Student: Which surface does this minibinder cover? The target is a YbaB/EbfC DNA-binding family protein from Pilimelia.

Target sequence: MTLTGATRDGAAWDGAGDGGARGGAAHGGDVDEAWLEEAAARYRRIGQLRARLDRAAHEIEVTVRSPDELVEVRVTAAGAIVDVCLAAGACARPVTELATSIKVAVGSAIDGAQWARRKIERDLFVDYETLTPHPTASRDPR

Starting binder: PEWERLPRFVRLPDADPDDDAARLLWSSREGILVLVAPGGYVKVEGPEDVDPVDRFVELLESGEIDLERVFRR

The two are predicted to dock like this:
């Protein structure tokens, strides 16, 4: 989240006259280009990690069965239901009990999907956190 | 219109004889819900903003889906 850079546009050093083109370490109009490039790279990396998270969340699946084992639900980590399977014994149950089993299985599957998504996110962003720039110069976000 | 129609039973000629389960199949893009079972299938259409599983449960509770018929081979 840090941005630095040297700018030749001069907007940041108004009132200093025309020193910006050669200013080196002068403040105001000069932004460290290395700092800005590092901040831009960090922003692009976050975008890449978010895209990977979304892709993985749509590919990874969790399967849950109702306690009576009459209902099996498969969901993606994004929470999309992929499959709902009713065992043959389901037709012997009162419909209200079957409806409850379906709702319980779906709720449990959604909970599992949320856990799976958080795990994927944590794993992906561990690399980002270990790569978070250590402040060595003007790399701190403004 | 068609959202309010009762599910229509259709027999599946190619049902897997070893598969005793029924499966809910749906396309969120088309708003179509299908229960596929050994005896046939039930096609249900609903609004795109309704969760297809919630719709299926609603139809079960209202008695509009006859599970014994769809499980009967």
């Amino acid at each position: 989240m840090t941005l630095t850079g040297a700018t030749r546009d001069g907007a940041a050093w108004d009132g200093a006259g025309d020193g910006g083109a050669r200013g080196g370490a002068a403040h105001g109009g000069d932004v460290d280009e290395a700092w800005l490039e590092e901040a831009a790279a960090r922003y692009r990396r976050i975008g890449q990690l978010r895209a990977r998270l979304d892709r993985a969340a749509h590919e990874i699946e969790v399967t849950v069965r109702s306690p009576d084992e009459l209902v099996e639900v498969r969901v993606t980590a994004a929470g999309a239901i992929v499959d709902v399977c009713l065992a043959a014994g389901a037709c012997a149950r009162p419909v209200t009990e079957l409806a409850t089993s379906i709702k319980v299985a779906v709720g449990s599957a959604i909970d599992g999907a949320q856990w799976a998504r958080r795990k994927i996110e944590r794993d992906l962003f561990v690399d980002y956190e270990t790569l978070t720039p250590h402040p060595t110069a003007s790399r701190d976000p403004r | 219109p068609e959202w309010e129609r009762l599910p229509r039973f259709v027999r599946l000629p190619d049902a897997d004889p070893d598969d005793d389960a029924a499966r809910l199949l749906w396309s969120s893009r088309e708003g179509i819900l299908v229960l596929v079972a050994p005896g046939g299938y039930v096609k249900v259409e609903g609004p795109e903003d309704v969760d297809p599983v919630d719709r299926f449960v609603e139809l079960l509770e209202s008695g509009e889906i006859d599970l014994e018929r769809v499980f009967r081979r």

Tutor: It covers an exposed strand and the largely hydrophobic helical surface beside it. Every structure and binding effect we discuss is computed, not measured. Residues we name from 74 upward are the target's, and lower numbers are the binder's.

In the binder's first strand, A22 and L24 form backbone hydrogen bonds with target L86 and V84, while R23 makes a salt bridge with D83. Its helices lie against the target between L86 and K103.

Student: What happens to affinity when L67F/E68T is introduced?

Tutor: Predicted affinity falls sharply. In the binder's second helix, L67 rests on target C91 and E68 grazes it. The candidate has no reliable pose. A ring may be too bulky at 67, but the mutations aren't separated. The parent sequence, our best so far, stays unchanged.

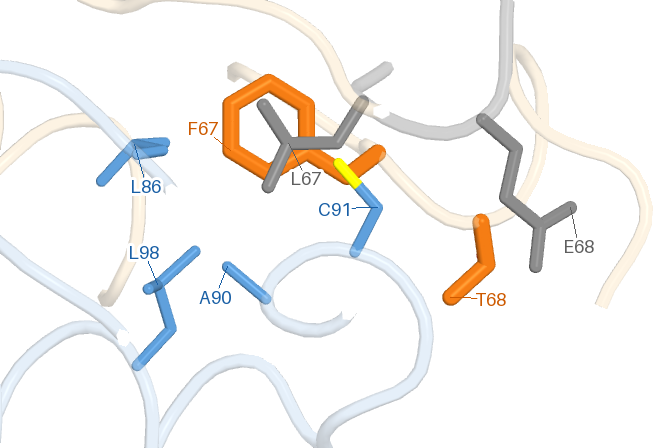
L67F/E68T near target L86, A90, C91 and L98, with old side chains gray, new ones orange and target residues blue. Here and below, any dashes link polar atoms that lie close in one sampled model; a bond that most other predictions lack is treated as absent in the text.

Student: So if I introduce A22P/F71L, does binding go down?

Tutor: Yes, predicted binding drops steeply, and no convincing complex forms. Proline lacks an amide hydrogen and may disrupt A22's strand pairing with target L86. Leucine probably covers less of L86, A87, A88 and C91 than F71 does from the second helix.

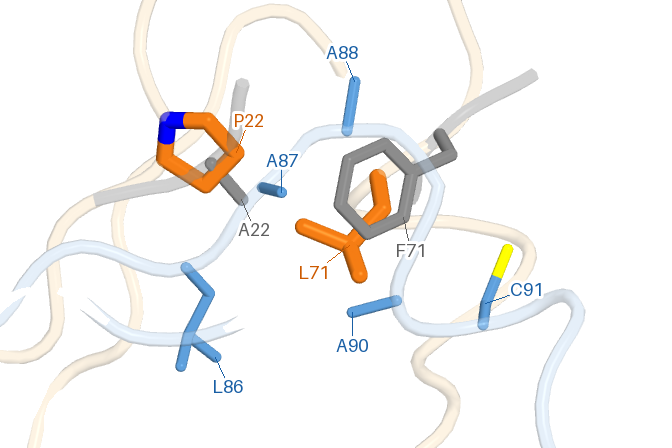
A22P/F71L beside target L86, A87, A88, A90 and C91.

Student: Claim: V57A/L67F/F71L binds better than the parent sequence. Agree or disagree?

Tutor: Disagree; it is predicted to bind far worse, with its placement uncertain. V57, in the first helix, meets target A99 and I102, where alanine could leave a gap. Both second-helix mutations also appear in earlier losing candidates, so the cause stays open.

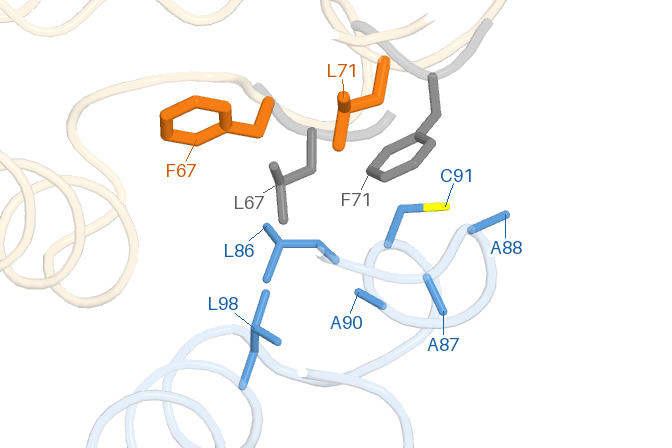
L67F and F71L overlaid on the earlier pose, near target L86, C91 and L98.

Student: Does A22M bind more tightly or more loosely than the parent sequence?

Tutor: More loosely, by prediction. A22 bonds to target L86 through its backbone, while the methionine candidate finds no dependable pose. Methionine can form the same bond, so I infer that its longer side chain fits poorly here.

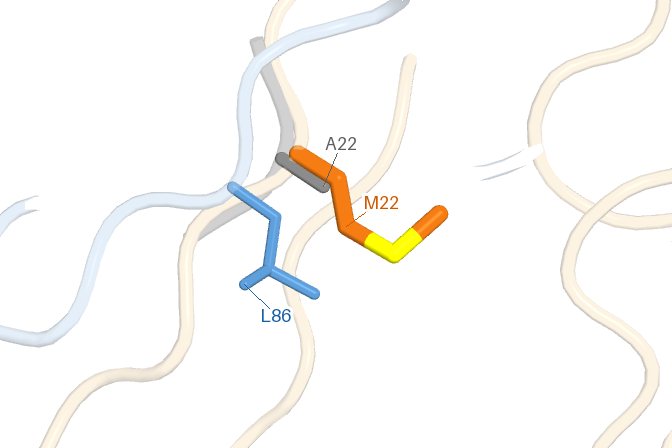
A22M beside target L86.

Student: Is binding preserved in E2P/V10S/V57I?

Tutor: Preserved and improved in the prediction, so this becomes the parent sequence. V57 touches target A99 and I102, whereas the larger I57 reaches I102 and K103, perhaps filling that surface better. Loop positions 2 and 10 have no lasting contact before or after, but binder L6 and P7 now meet target I81 and V82. No single mutation can take the credit.

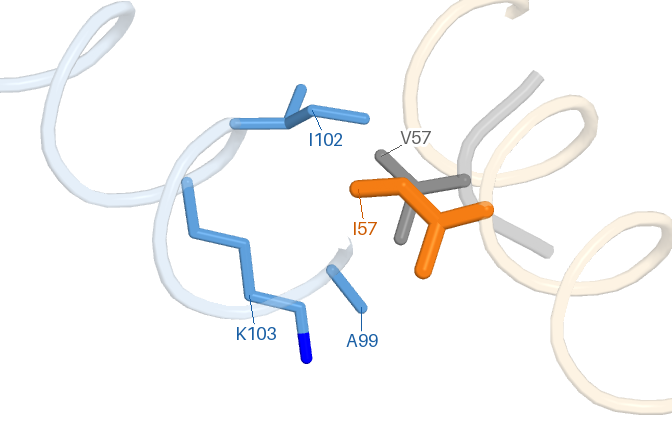
V57I with target A99, I102 and K103.

Student: What happens to affinity with L6F/L60Y?

Tutor: Computed affinity falls a long way, leaving no trustworthy pose. Loop residue L6 lies against target I81, and L60 in the first helix skims V95, L98 and I102. Such light contact need not mean there is room for an aromatic ring.

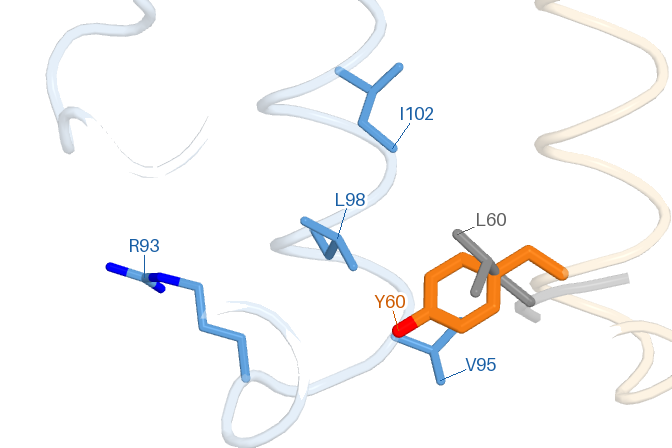
L60Y with target R93, V95, L98 and I102.

Student: If I introduce D20N/L67N/F71Y, does binding go down?

Tutor: Yes, it is expected to drop heavily. Loop residue D20 only brushes target A88, while L67 and F71 cover the patch around C91. The new contacts can't be read reliably, but burying an amide or hydroxyl on that nonpolar patch may be costly.

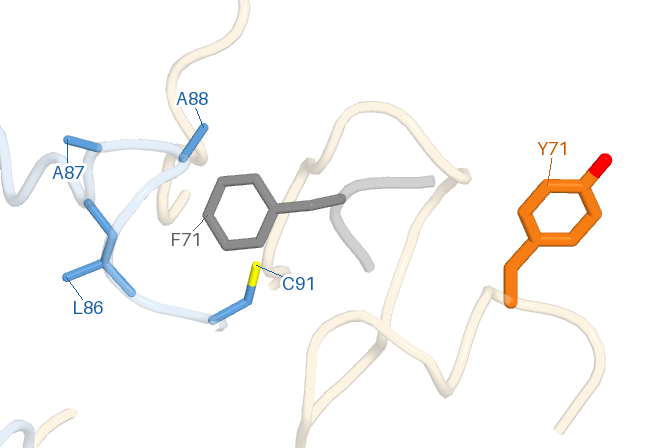
F71Y overlaid on the earlier pose, with target L86, A87, A88 and C91.

Student: Claim: L24R/I57M/L67F is the better binder. Agree or disagree?

Tutor: Disagree; modelled binding is much worse, with no settled pose. L24 both pairs with target V84 and leans against it, so arginine would bring charge to a hydrophobic contact. The other mutations may disturb I57's fit on I102 and K103, and L67's on C91.

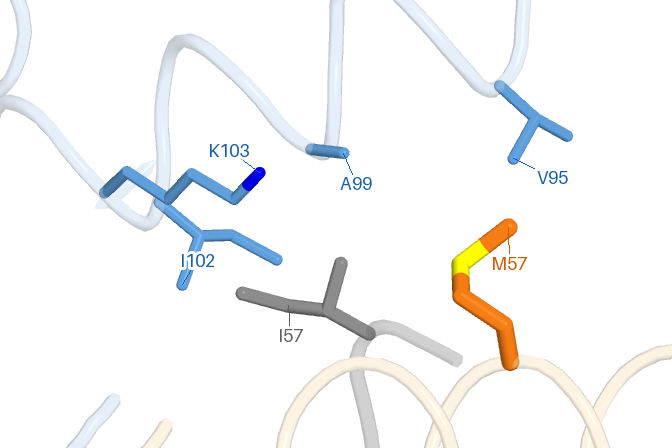
I57M overlaid on the earlier pose, with target V95, A99, I102 and K103.

Student: Is F56Y/L60F tighter or looser than the parent sequence?

Tutor: Far looser, as predicted, and its position is unresolved. F56, in the first helix, sits against target L86 and I102, whose side chains offer a hydroxyl no partner. Phenylalanine at 60 might also crowd V95, L98 and I102, which leucine just reaches.

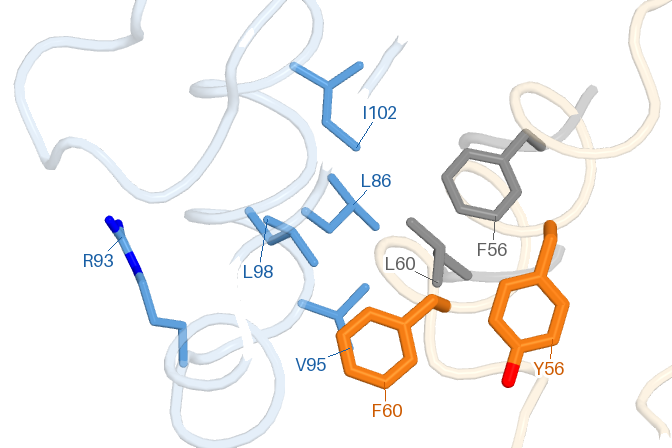
F56Y/L60F overlaid on the earlier pose, near target L86, V95, L98 and I102.

Student: Does binding survive R23F/E61L/F71Y?

Tutor: No, predicted binding is greatly reduced, without a credible pose. R23 sits near the like-charged target R74, but also bridges to D83 and touches C85. Phenylalanine would remove repulsion and salt bridge together. Altering first-helix E61, against V95 and A99, or F71 on its nonpolar patch could also contribute.

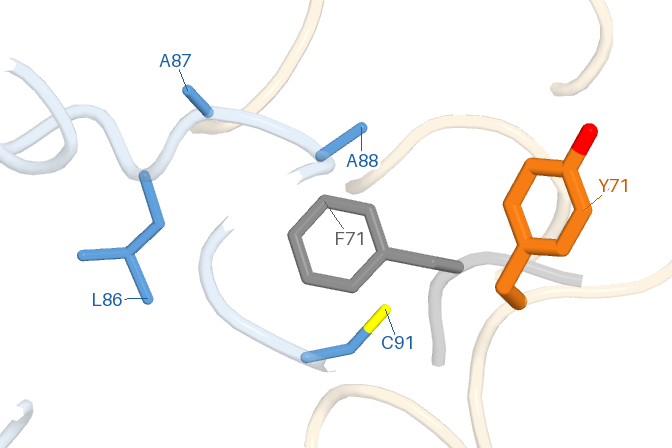
F71Y superimposed on the earlier pose, beside target L86, A87, A88 and C91.

Student: What does R23N/V53A/E68G do to affinity?

Tutor: Predicted affinity falls sharply, and no clear pose emerges. Asparagine cannot keep R23's salt bridge to target D83. V53 lightly touches I102 and V106, as E68 does C91. Shrinking them may cost packing, and glycine may loosen the second helix.

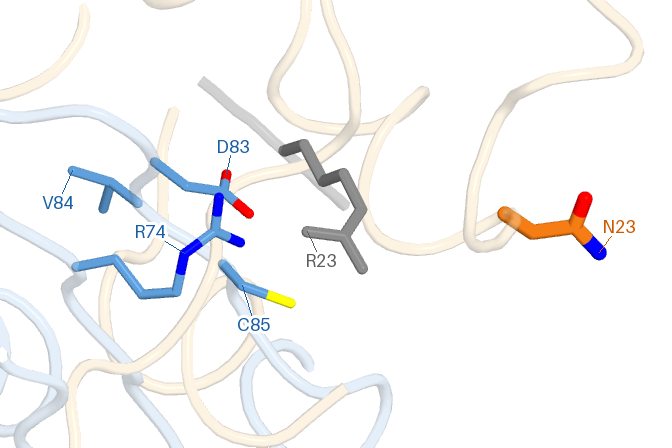
R23N overlaid on the earlier pose, with target R74, D83, V84 and C85.

Student: So with P7F, does binding go down?

Tutor: Yes, modelled binding drops. P7 rests on target V82, whereas phenylalanine finds no stable contact. Proline's rigidity may help shape this loop, which extra hydrophobic bulk would not replace.

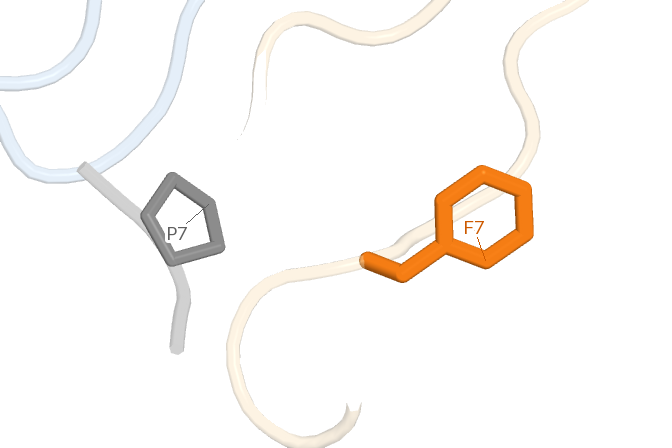
P7F, with the old binder laid onto the new pose and no target residue close enough to draw.

Student: Claim: D19P/K43R beats the parent sequence. Agree or disagree?

Tutor: Agree, it is predicted to bind better, and both mutations carry forward. Neither loop position 19 nor third-strand position 43 steadily touches the target, before or after. Binder W26 gains contact with target I81, while L6 and P7 lose theirs with I81 and V82. These contacts don't explain the improvement.

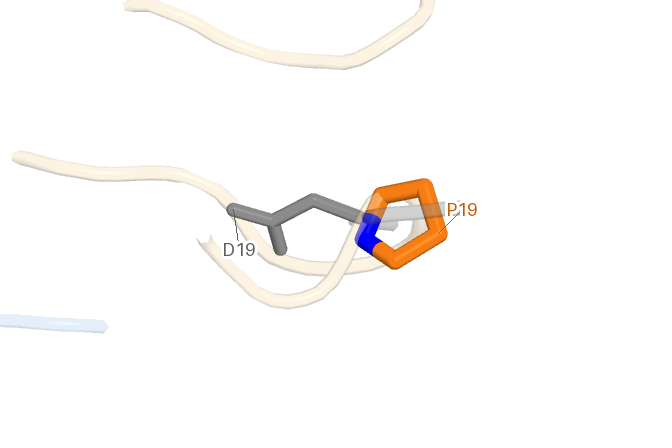
D19P, with no target residue close enough to draw.

Student: Does I32A bind more tightly or more loosely?

Tutor: Much more tightly in the prediction, making it the new parent sequence. Position 32, in the second strand, has no persistent target contact with either side chain, yet the pose shifts. Binder R8 and S10 gain backbone hydrogen bonds with target I81, and F9 settles against it. Meanwhile W26 leaves I81, L60 loses its packing against L98, and the E61 salt bridge to K103 breaks. The smaller residue may let the loop rearrange toward the target strand.

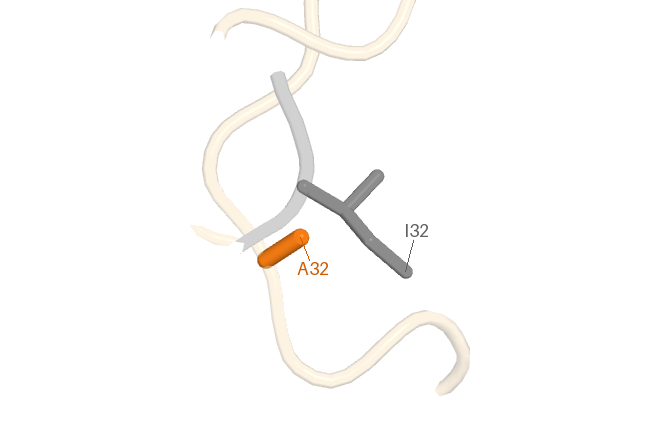
I32A, with no target residue near enough to show.

Student: Is binding preserved in R8M?

Tutor: No, predicted binding is reduced. R8's backbone bond to target I81 gives way to a glancing contact with A80 and I81. Binder S10 also loses its bond to I81 and its contact with V82. This suggests that the side chain at 8 helps position the loop's backbone.

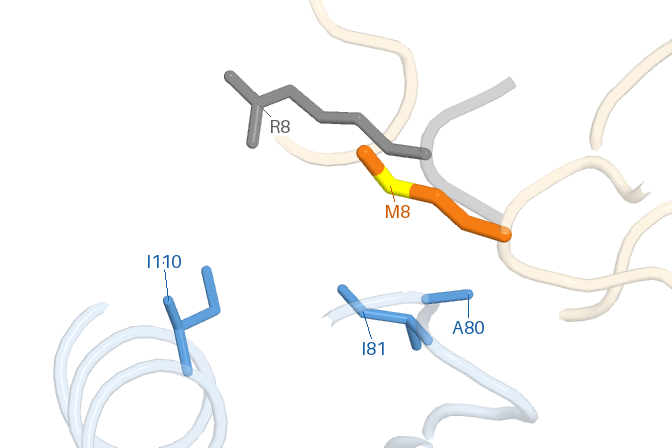
R8M with target A80, I81 and I110.

Student: What happens to affinity with L60F/L67P?

Tutor: Computed affinity falls steeply. L60 skims target V95 and I102, whereas F60 presses on L86 and L98. Position 67 trades L86 for C91. The contacts alone don't explain so large a loss, though proline may distort the second helix and the ring may crowd its neighbours.

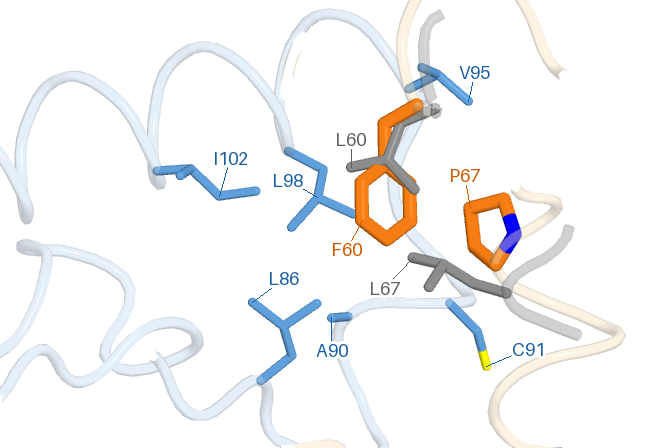
L60F/L67P near target L86, C91, V95, L98 and I102.

Student: Which design is best overall?

Tutor: The one carrying E2P/V10S/D19P/I32A/K43R/V57I. It is predicted to bind far better than the start, with a confidently modelled interface.

Final binder: PPWERLPRFSRLPDADPDPDAARLLWSSREGALVLVAPGGYVRVEGPEDVDPVDRFIELLESGEIDLERVFRR

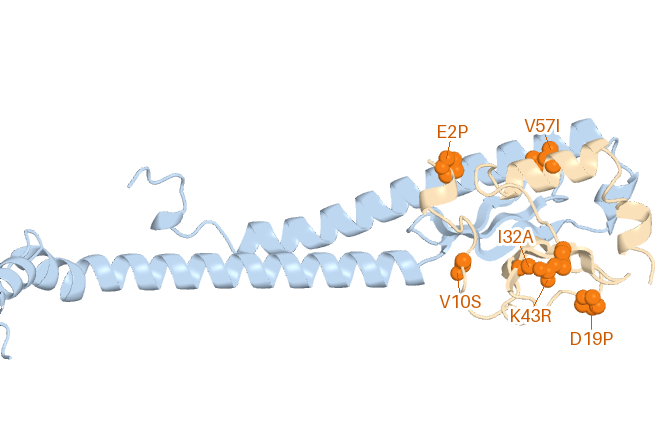
The final complex, with the target pale blue, the binder pale orange and side chains that differ from the start as orange spheres.

Student: What does this target want from a binder?

Tutor: The predictions favor backbone pairing along its exposed strand: binder R8 and S10 with I81, L24 with V84, and A22 with L86. Single mutations support a small residue at 22, arginine over methionine at 8, proline over phenylalanine at 7 and, away from the interface, alanine at 32.

They also favor a positive charge at 23 facing target D83, and fitted hydrophobic side chains: F9 on I81, V53 on V106, I57 on I102, and F56, L67 and F71 around L86. They disfavor aromatics at 60, a ring or proline at 67, and added polarity at 24, 56, 67 or 71, though those warnings come from combined mutations and are less certain individually.